# A Minibinder for the Tail Terminator, Residue by Residue

The target is the tail terminator from Pseudomonadota; the chain shown may be one domain of it.

Target sequence: MPIDMQSEIIAEVIARLAVVESFGGLVSEDSVLRVIDAEDTEGLPDDFIVIQPGGVEELERAAGGGSVRERVTFNITAITRRRGFAPQLRAARLGIKAALPGPKGGLATQGVQVVAFLPETPMPPTEGRRWACHVMPLQVTYVQPLK

Starting minibinder, the first parent sequence: SESMEDNPEFRKYFDAIEELTPKMSSKELIDYILAQIEKDGVNLVDVAIAEFELADLLIDLKEARAA

Predicted complex (target, then binder):
């Protein structure tokens, strides 16, 4: 079984985001609905990060068939229910970028070639909604071994 | 405004939460809604945003039942 590059990359991204002040206390690869759960009581922190899978595209195949070059997008979402959401989300986005620095996002995973953030989407709470969020899609280009 | 509740692609999930909340547990309903979202293959960019609005609705309905 070849190494699952997406799993290695996401595990390292989660570990790096765990250092983001406040928001790193919960970093979960899951759907927002499962993480929030209708029982958002004592266990759900006010600030957290959810990572959801995005699109995957194959860019090219190695001539010998031993690998492919792929690009995955992970949607990194910073979430807060604090009243001062705008400063909190500005700090979160800066912390997230600082945790994934440079052209390879600081990732040590062998075979990662390029890491870049795509356009971000701030989502303030509207109509009395409880949460505000900031969506930061992370695009990672890597080589996937097939053997 | 730009609420996902008003988006025709996503409206049905809001309707399902309102209809099904009295008929199943929150966990069962969340599993059902997420399975429908996956099955329908809706745009991944908008899904996370829609989920926040769905979560707010579900919490509102749960709070109304607890009262």
């Amino acid at each position: 079984m070849p190494i699952d590059m997406q799993s290695e990359i996401i595990a390292e991204v989660i570990a790096r985001l765990a250092v983001v002040e406040s928001f790193g206390g919960l970093v979960s690869e899951d759907s927002v609905l499962r993480v929030i759960d209708a029982e958002d009581t004592e266990g759900l922190p006010d600030d957290f990060i959810v990572i959801q899978p995005g699109g995957v595209e194959e860019l090219e195949r190695a001539a010998g068939g031993g690998s492919v070059r792929e690009r995955v997008t992970f949607n990194i979402t910073a979430i807060t229910r604090r009243r001062g959401f705008a400063p909190q989300l500005r700090a979160a986005r800066l912390g997230i970028k600082a945790a994934l620095p440079g052209p390879k996002g600081g990732l040590a995973t062998q075979g990662v070639q390029v890491v870049a953030f795509l356009p971000e989407t701030p989502m303030p709470p509207t109509e009395g909604r409880r949460w505000a969020c900031h969506v930061m899609p992370l695009q990672v280009t890597y080589v996937q071994p097939l053997k | 405004s730009e609420s996902m509740e008003d988006n025709p692609e996503f409206r049905k999930y809001f309707d399902a939460i309102e209809e099904l909340t009295p008929k199943m547990s929150s966990k069962e309903l969340i599993d059902y809604i997420l399975a429908q979202i996956e099955k329908d293959g809706v745009n991944l960019v908008d899904v996370a945003i829609a989920e926040f609005e769905l979560a707010d609705l579900l919490i509102d309905l749960k709070e109304a039942r607890a009262a």

Every structure and every binding effect described here is computed, not measured.

## Helices 2 and 3 beside the target's S31–E39 stretch

The first mutant carries two replacements in helix 2, S26→T and I33→M, and is predicted to bind far more weakly. The parent sequence stays. In it, S26 only grazes the target's A38, and I33 only grazes the target's L33. The mutant's placement is not predicted reliably, so its new contacts are unknown. Neither replacement can be blamed alone, and such light contacts do not explain so large a drop.

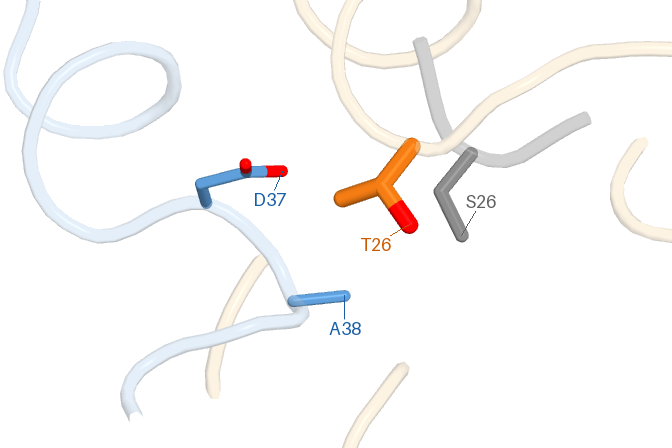
S26→T beside the target's D37 and A38, with the old side chain gray, the new one orange and the target blue, the mutant laid onto the parent's pose. Each close-up shows one of several predicted models, with close polar atoms joined by dashes; the text counts only contacts that most of the models share.

K62→R, near the end of helix 3, is expected to hurt, and the parent sequence is kept. K62 forms a salt bridge with the target's E39. Arginine carries the same positive charge, so charge alone does not account for the loss, and the model gives no dependable position for R62 that might.

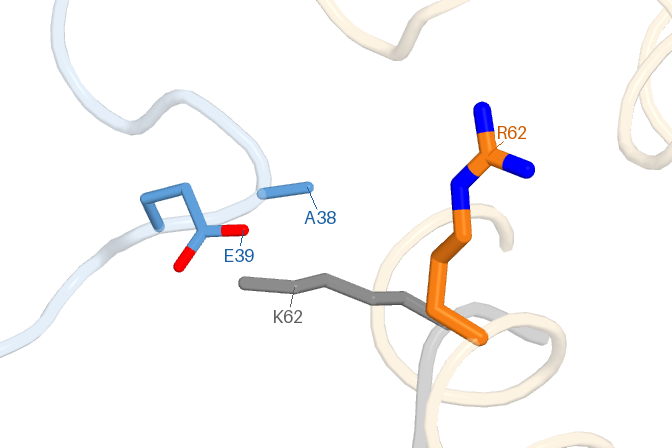
K62→R near the target's A38 and E39, the mutant laid onto the parent's pose.

E51→N, in the middle of helix 3, is also predicted to bind more weakly, so the parent sequence is unchanged. E51 lies against the target's S31, V32 and L33, and its side chain hydrogen-bonds to the backbone of V32 and L33 and to Q52. No trustworthy pose shows what N51 does instead. A likely reason is that asparagine, shorter and uncharged, cannot replace this set of bonds.

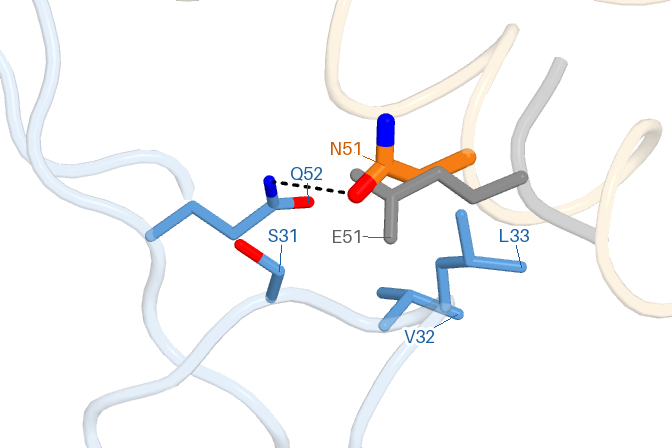
E51→N among the target's S31, V32, L33 and Q52.

## The W131–C133 strand, L33 and R129

F52→Y, in helix 3, is predicted to bind about as tightly as before; the parent sequence remains F52. The phenylalanine touches the target's V32, I36, W131 and C133, while the tyrosine keeps only W131 and C133. Nearby, the binder's I33 gains the target's L33, L44 gains T73 and N75, and L54 loses L33. These gains and losses may roughly cancel.

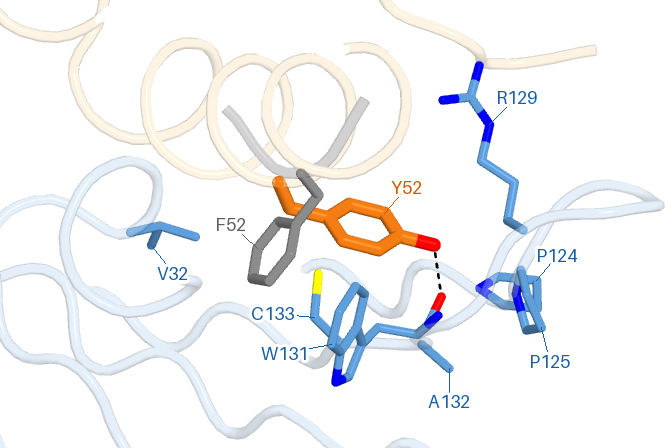
F52→Y with the target's V32, P124, P125, R129, W131, A132 and C133.

L34→D, in helix 2, is predicted to bind more weakly and is not carried forward. L34 rests against the target's S31, L33 and R34. The mutant's pose is uncertain, but the loss probably reflects a charged side chain taking the place of a greasy one beside L33, even with the positive R34 close by.

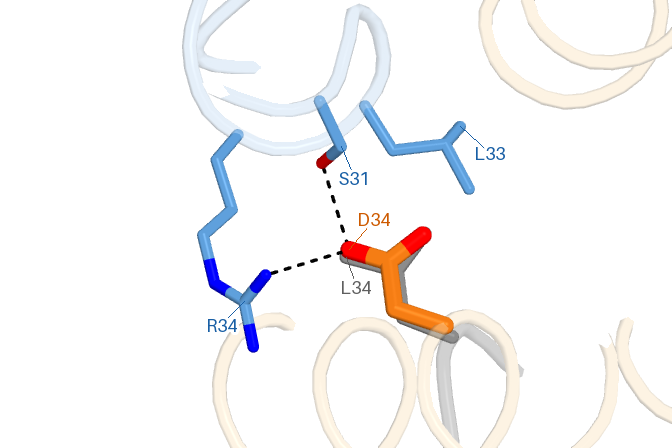
L34→D facing the target's S31, L33 and R34.

E5→D in the N-terminal loop and I33→V in helix 2 are tried together, and this mutant is predicted to bind far more weakly. The parent sequence stands. E5 makes a salt bridge with the target's R129, and I33 makes slight contact with L33. Both replacements shorten a side chain without changing its character, but the pose is unreliable and the pair cannot be separated, so the size of the drop goes unexplained.

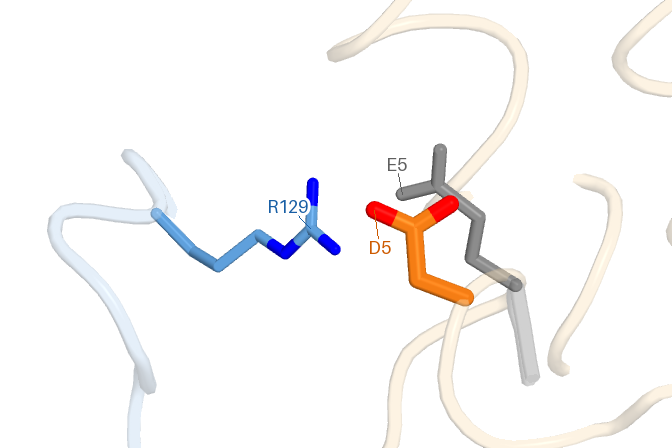
E5→D near the target's R129, the mutant laid onto the parent's pose.

## The R129–W131 loop and its surroundings

D56→E, in helix 3, is predicted to bind more tightly and becomes the new parent sequence. D56 lies on the target's R129 and R130, forms a salt bridge with R130, and hydrogen-bonds there through both its side chain and its own backbone. E56 keeps the packing and the salt bridge; its side chain now hydrogen-bonds to the backbone of both R130 and W131, although the bond from its own backbone is gone. The extra length of glutamate plausibly allows the added reach. Elsewhere, the binder's I30, I33 and L44 gain contact with R34, L33 and T73.

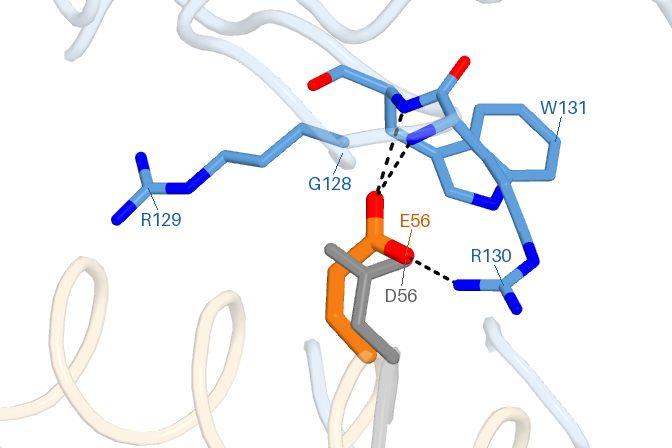
D56→E against the target's G128, R129, R130 and W131.

A55→F and E56→A, neighbors in helix 3, together are predicted to bind more weakly, so the parent sequence keeps A55 and E56. A55 touches only the target's I36; F55 spreads over the target's V32, I36, L44 and W131. A56, however, loses the salt bridge and hydrogen bonds of E56 and scarcely meets R129. D60 picks up a salt bridge with R129, while S26 loses E39. The lost polar contacts may outweigh the new packing, though the pair does not isolate either replacement.

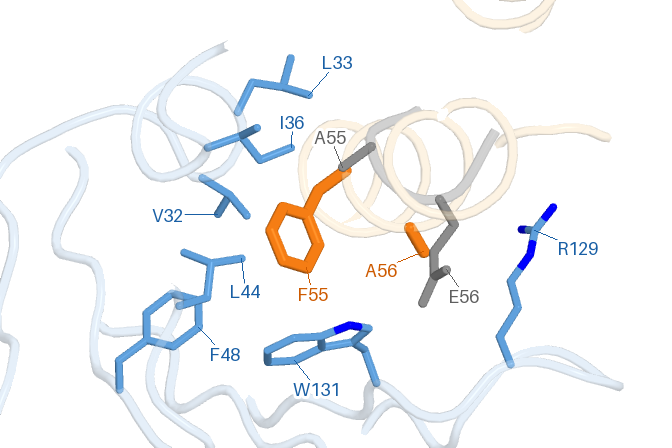
A55→F and E56→A, with the target's V32, L33, I36, L44, F48, R129 and W131.

I30→E in helix 2 and F52→W in helix 3 make a mutant predicted to bind far more weakly; it is set aside. In the parent sequence, I30 lies on the target's L33 and R34, and F52 on I36, W131, A132 and C133. The mutant has no dependable pose. A charge near L33 and a bulkier ring at position 52 could each be at fault, and nothing here separates them.

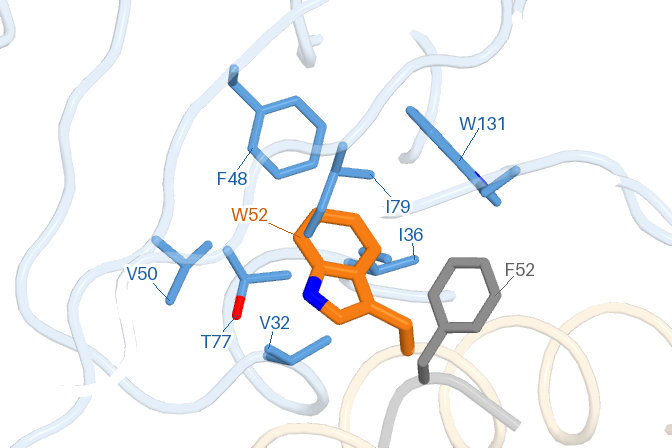
F52→W near the target's V32, I36, F48, V50, T77, I79 and W131, the mutant laid onto the parent's pose.

## Helix 1 and other positions away from the target

T21→V, in helix 1, is predicted to bind far more weakly, leaving the parent sequence as it is. T21 has no lasting contact with the target, and the mutant's pose is unsettled. The contacts therefore offer no explanation.

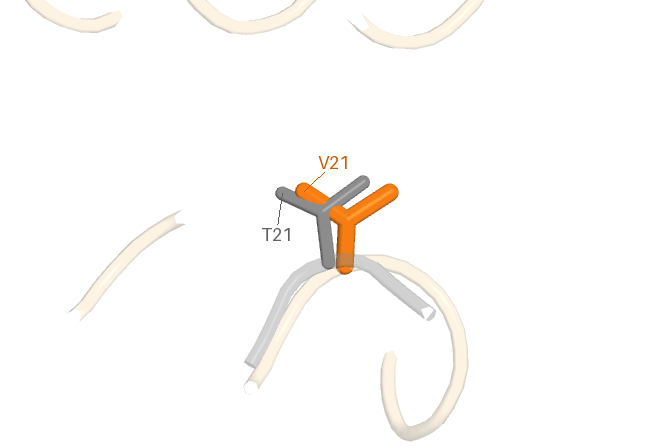
T21→V, with no target residue close enough to be drawn, the mutant laid onto the parent's pose.

E5→R in the loop and A50→L in helix 3 are combined in a mutant predicted to bind far more tightly, and it becomes the parent sequence. Yet neither position holds a steady target contact before or after; the salt bridge from E5 to R129 in the starting design is already absent from this parent. The binder's K27 no longer sits near the like-charged R34, but I30 also loses R34 and L58 loses A38. The contacts do not explain the large gain, nor show which replacement brings it.

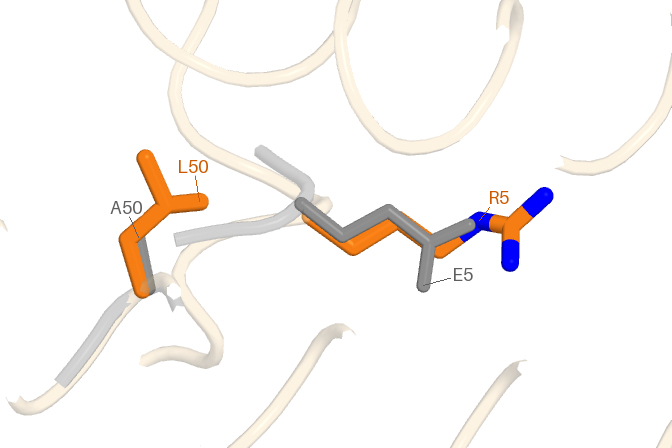
E5→R and A50→L, with no target residue close enough to be drawn.

## Position 34 and its neighbors on the interface

L34→N is expected to hurt, and the parent sequence retains leucine. N34 gains a hydrogen bond to the target's S31 but gives up the leucine's packing on S31, L33 and R34. I30 regains R34, and E51 trades packing on S31 for a hydrogen bond. One new polar contact probably does not repay the lost hydrophobic surface.

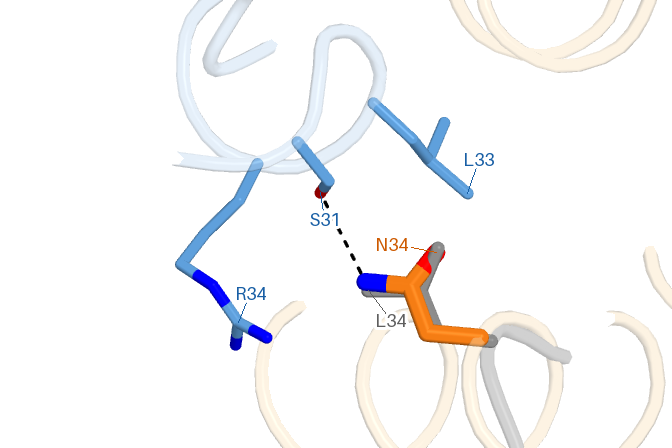
L34→N with the target's S31, L33 and R34.

L34→F and E56→N together give a mutant predicted to bind far more weakly, so the parent sequence carries on. F34 still covers S31, L33 and R34. N56 loses the salt bridge with R130 and the hydrogen bonds to the backbone of R130 and W131, and only brushes W131. D60 gains R129, while E51 and F52 lose some packing. Losing the charge at position 56 is a likely contributor, but F34 is not cleared.

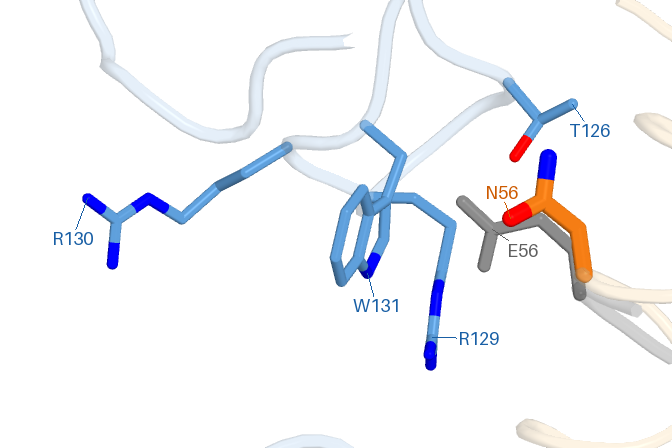
E56→N beside the target's T126, R129, R130 and W131.

L34→R and L54→Y are likewise predicted to bind far more weakly as a pair; neither is kept. R34 of the binder hydrogen-bonds to the target's S31 but sits close to the target's own R34, losing L33. Y54 gains firmer contact with L33. The two like charges probably repel, although the share due to Y54 is unknown.

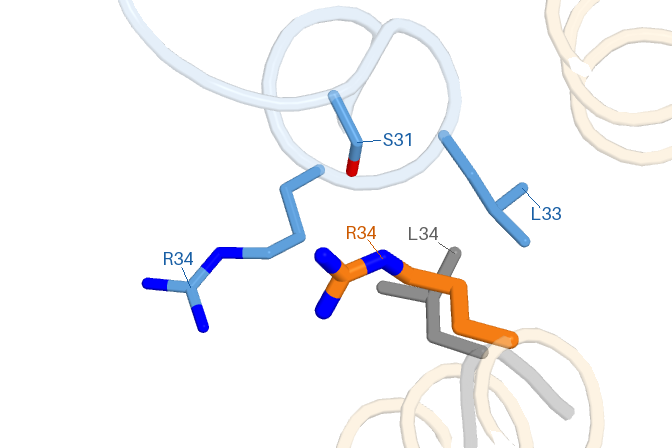
L34→R near the target's S31, L33 and R34.

## The hydrophobic face of helix 3 and the rim around it

F52→L is predicted to bind more tightly and becomes the parent sequence. F52 reaches the target's I36, M123, W131, A132 and C133; L52 touches V32, W131 and C133. The binder's I30 and V45 gain R34 and V135. The smaller, nonaromatic side chain may simply suit this greasy surface better, despite touching fewer residues.

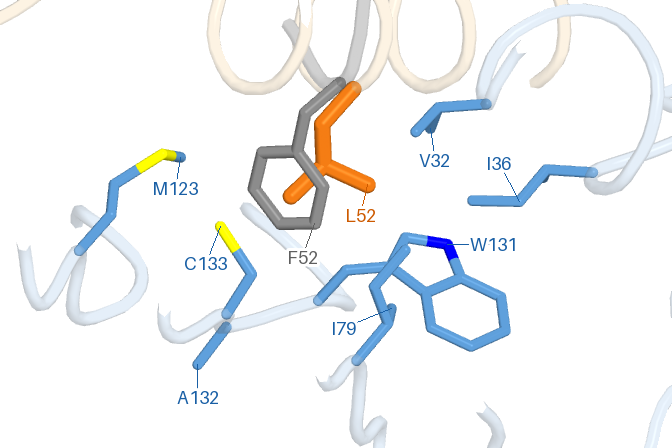
F52→L among the target's V32, I36, I79, M123, W131, A132 and C133.

E51→V is predicted to bind more weakly, so E51 stays in the parent sequence. V51 still lies on V32 and L33 but loses the hydrogen bonds to their backbone and to Q52. A nonpolar side chain cannot make those bonds, which probably matters here. S26 and K62 also lose hydrogen bonds, to E39 and the backbone of A38.

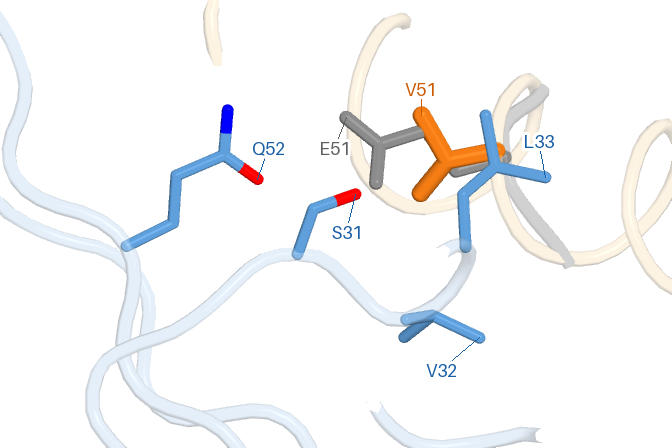
E51→V with the target's S31, V32, L33 and Q52.

V47→F and A55→L, both in helix 3, are predicted to bind far more weakly together, and the parent sequence is retained. Each makes more contact: F47 with Q52, and L55 with L33, I36, A38 and W131. Meanwhile I30, E56 and I59 lose packing on R34, W131 and T41. The added bulk may disturb these neighbors, but the pair leaves the source open.

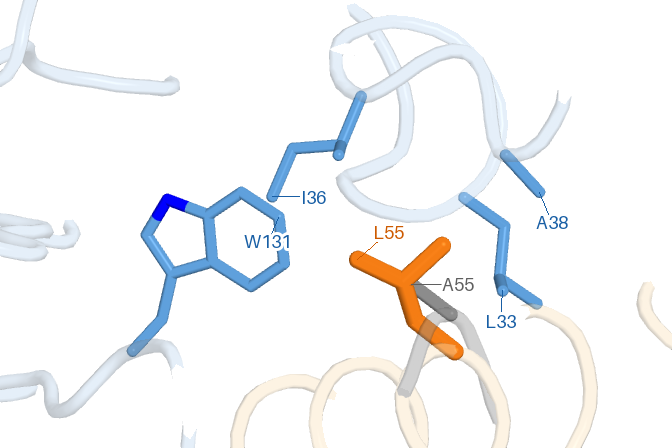
A55→L against the target's L33, I36, A38 and W131.

V45→L and E56→D, in helix 3, are together predicted to bind more weakly, and neither enters the parent sequence. L45 exchanges the target's T121 for P137 while keeping V135. D56 keeps its salt bridge with R130 but loses contact with W131, including the hydrogen bond to its backbone. The shorter acid is a plausible cause, though V45→L may contribute.

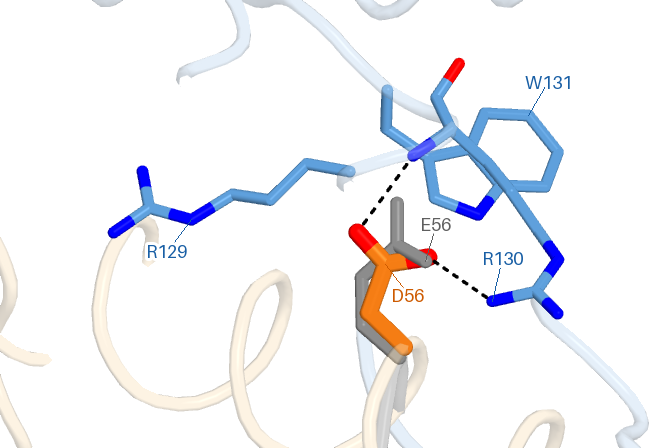
E56→D beside the target's R129, R130 and W131.

E2→D, in the N-terminal loop, is predicted to bind about equally well, so the parent sequence keeps E2. E2 makes only light contact with T126, whereas D2 forms a salt bridge with R129. That new contact brings no predicted gain, and the contacts do not say why.

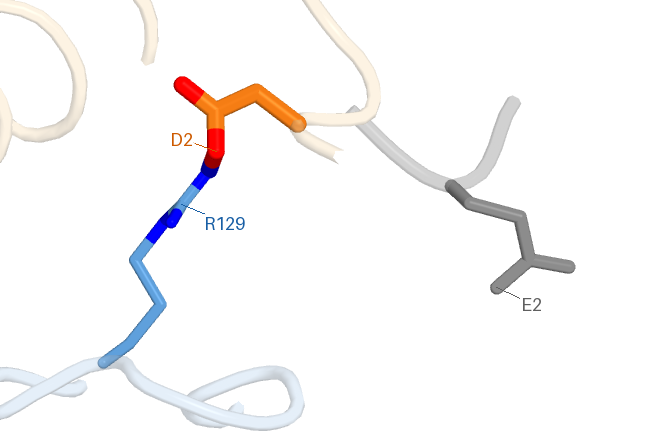
E2→D near the target's R129, the parent binder laid onto the mutant's pose.

## The complete interface

The best design overall is the parent sequence carrying E5→R, A50→L, F52→L and D56→E. It is predicted to bind far more tightly than the starting design.

Best design: SESMRDNPEFRKYFDAIEELTPKMSSKELIDYILAQIEKDGVNLVDVAILELELAELLIDLKEARAA

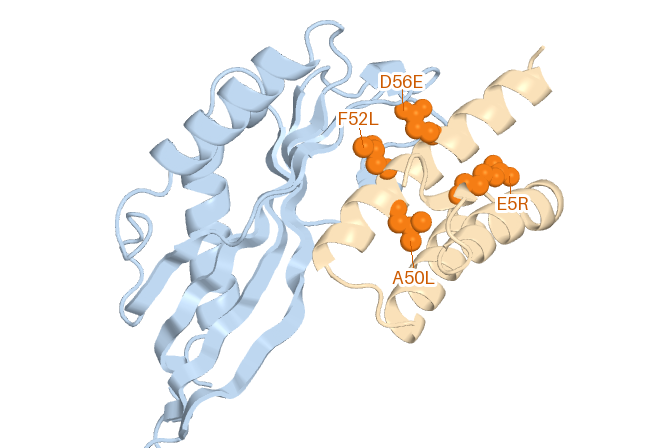
The whole complex, target pale blue and binder pale orange, with the side chains that differ from the start as orange spheres.

## What this target wants from a binder

The predictions favor a mostly hydrophobic helix face with acids placed at its polar edges. Leucine suits position 34, against S31, L33 and R34: aspartate and asparagine each look worse alone, while phenylalanine and arginine fail only in pairs. At position 52, leucine is favored over phenylalanine beside W131 and C133; tyrosine brings no gain, and tryptophan is untested alone.

Position 51 wants glutamate, which both packs and hydrogen-bonds; asparagine and valine each look worse. Position 56 also wants glutamate, for R130 and the backbone of W131. Its advantage over aspartate is seen in isolation, whereas the losses with alanine and asparagine come in pairs. Lysine at 62, facing E39, is favored over arginine.

More tentatively, keep alanine at 55, since both larger replacements fail in company, and isoleucine at 30 and 33. D31, D60 and E63 form salt bridges with the target's arginines, but their value is untested. T21 is best left alone, and E5→R with A50→L kept together, though contacts explain neither result. Above all, avoid judging a replacement by contact count: several mutants gain contacts and are still predicted to bind more weakly.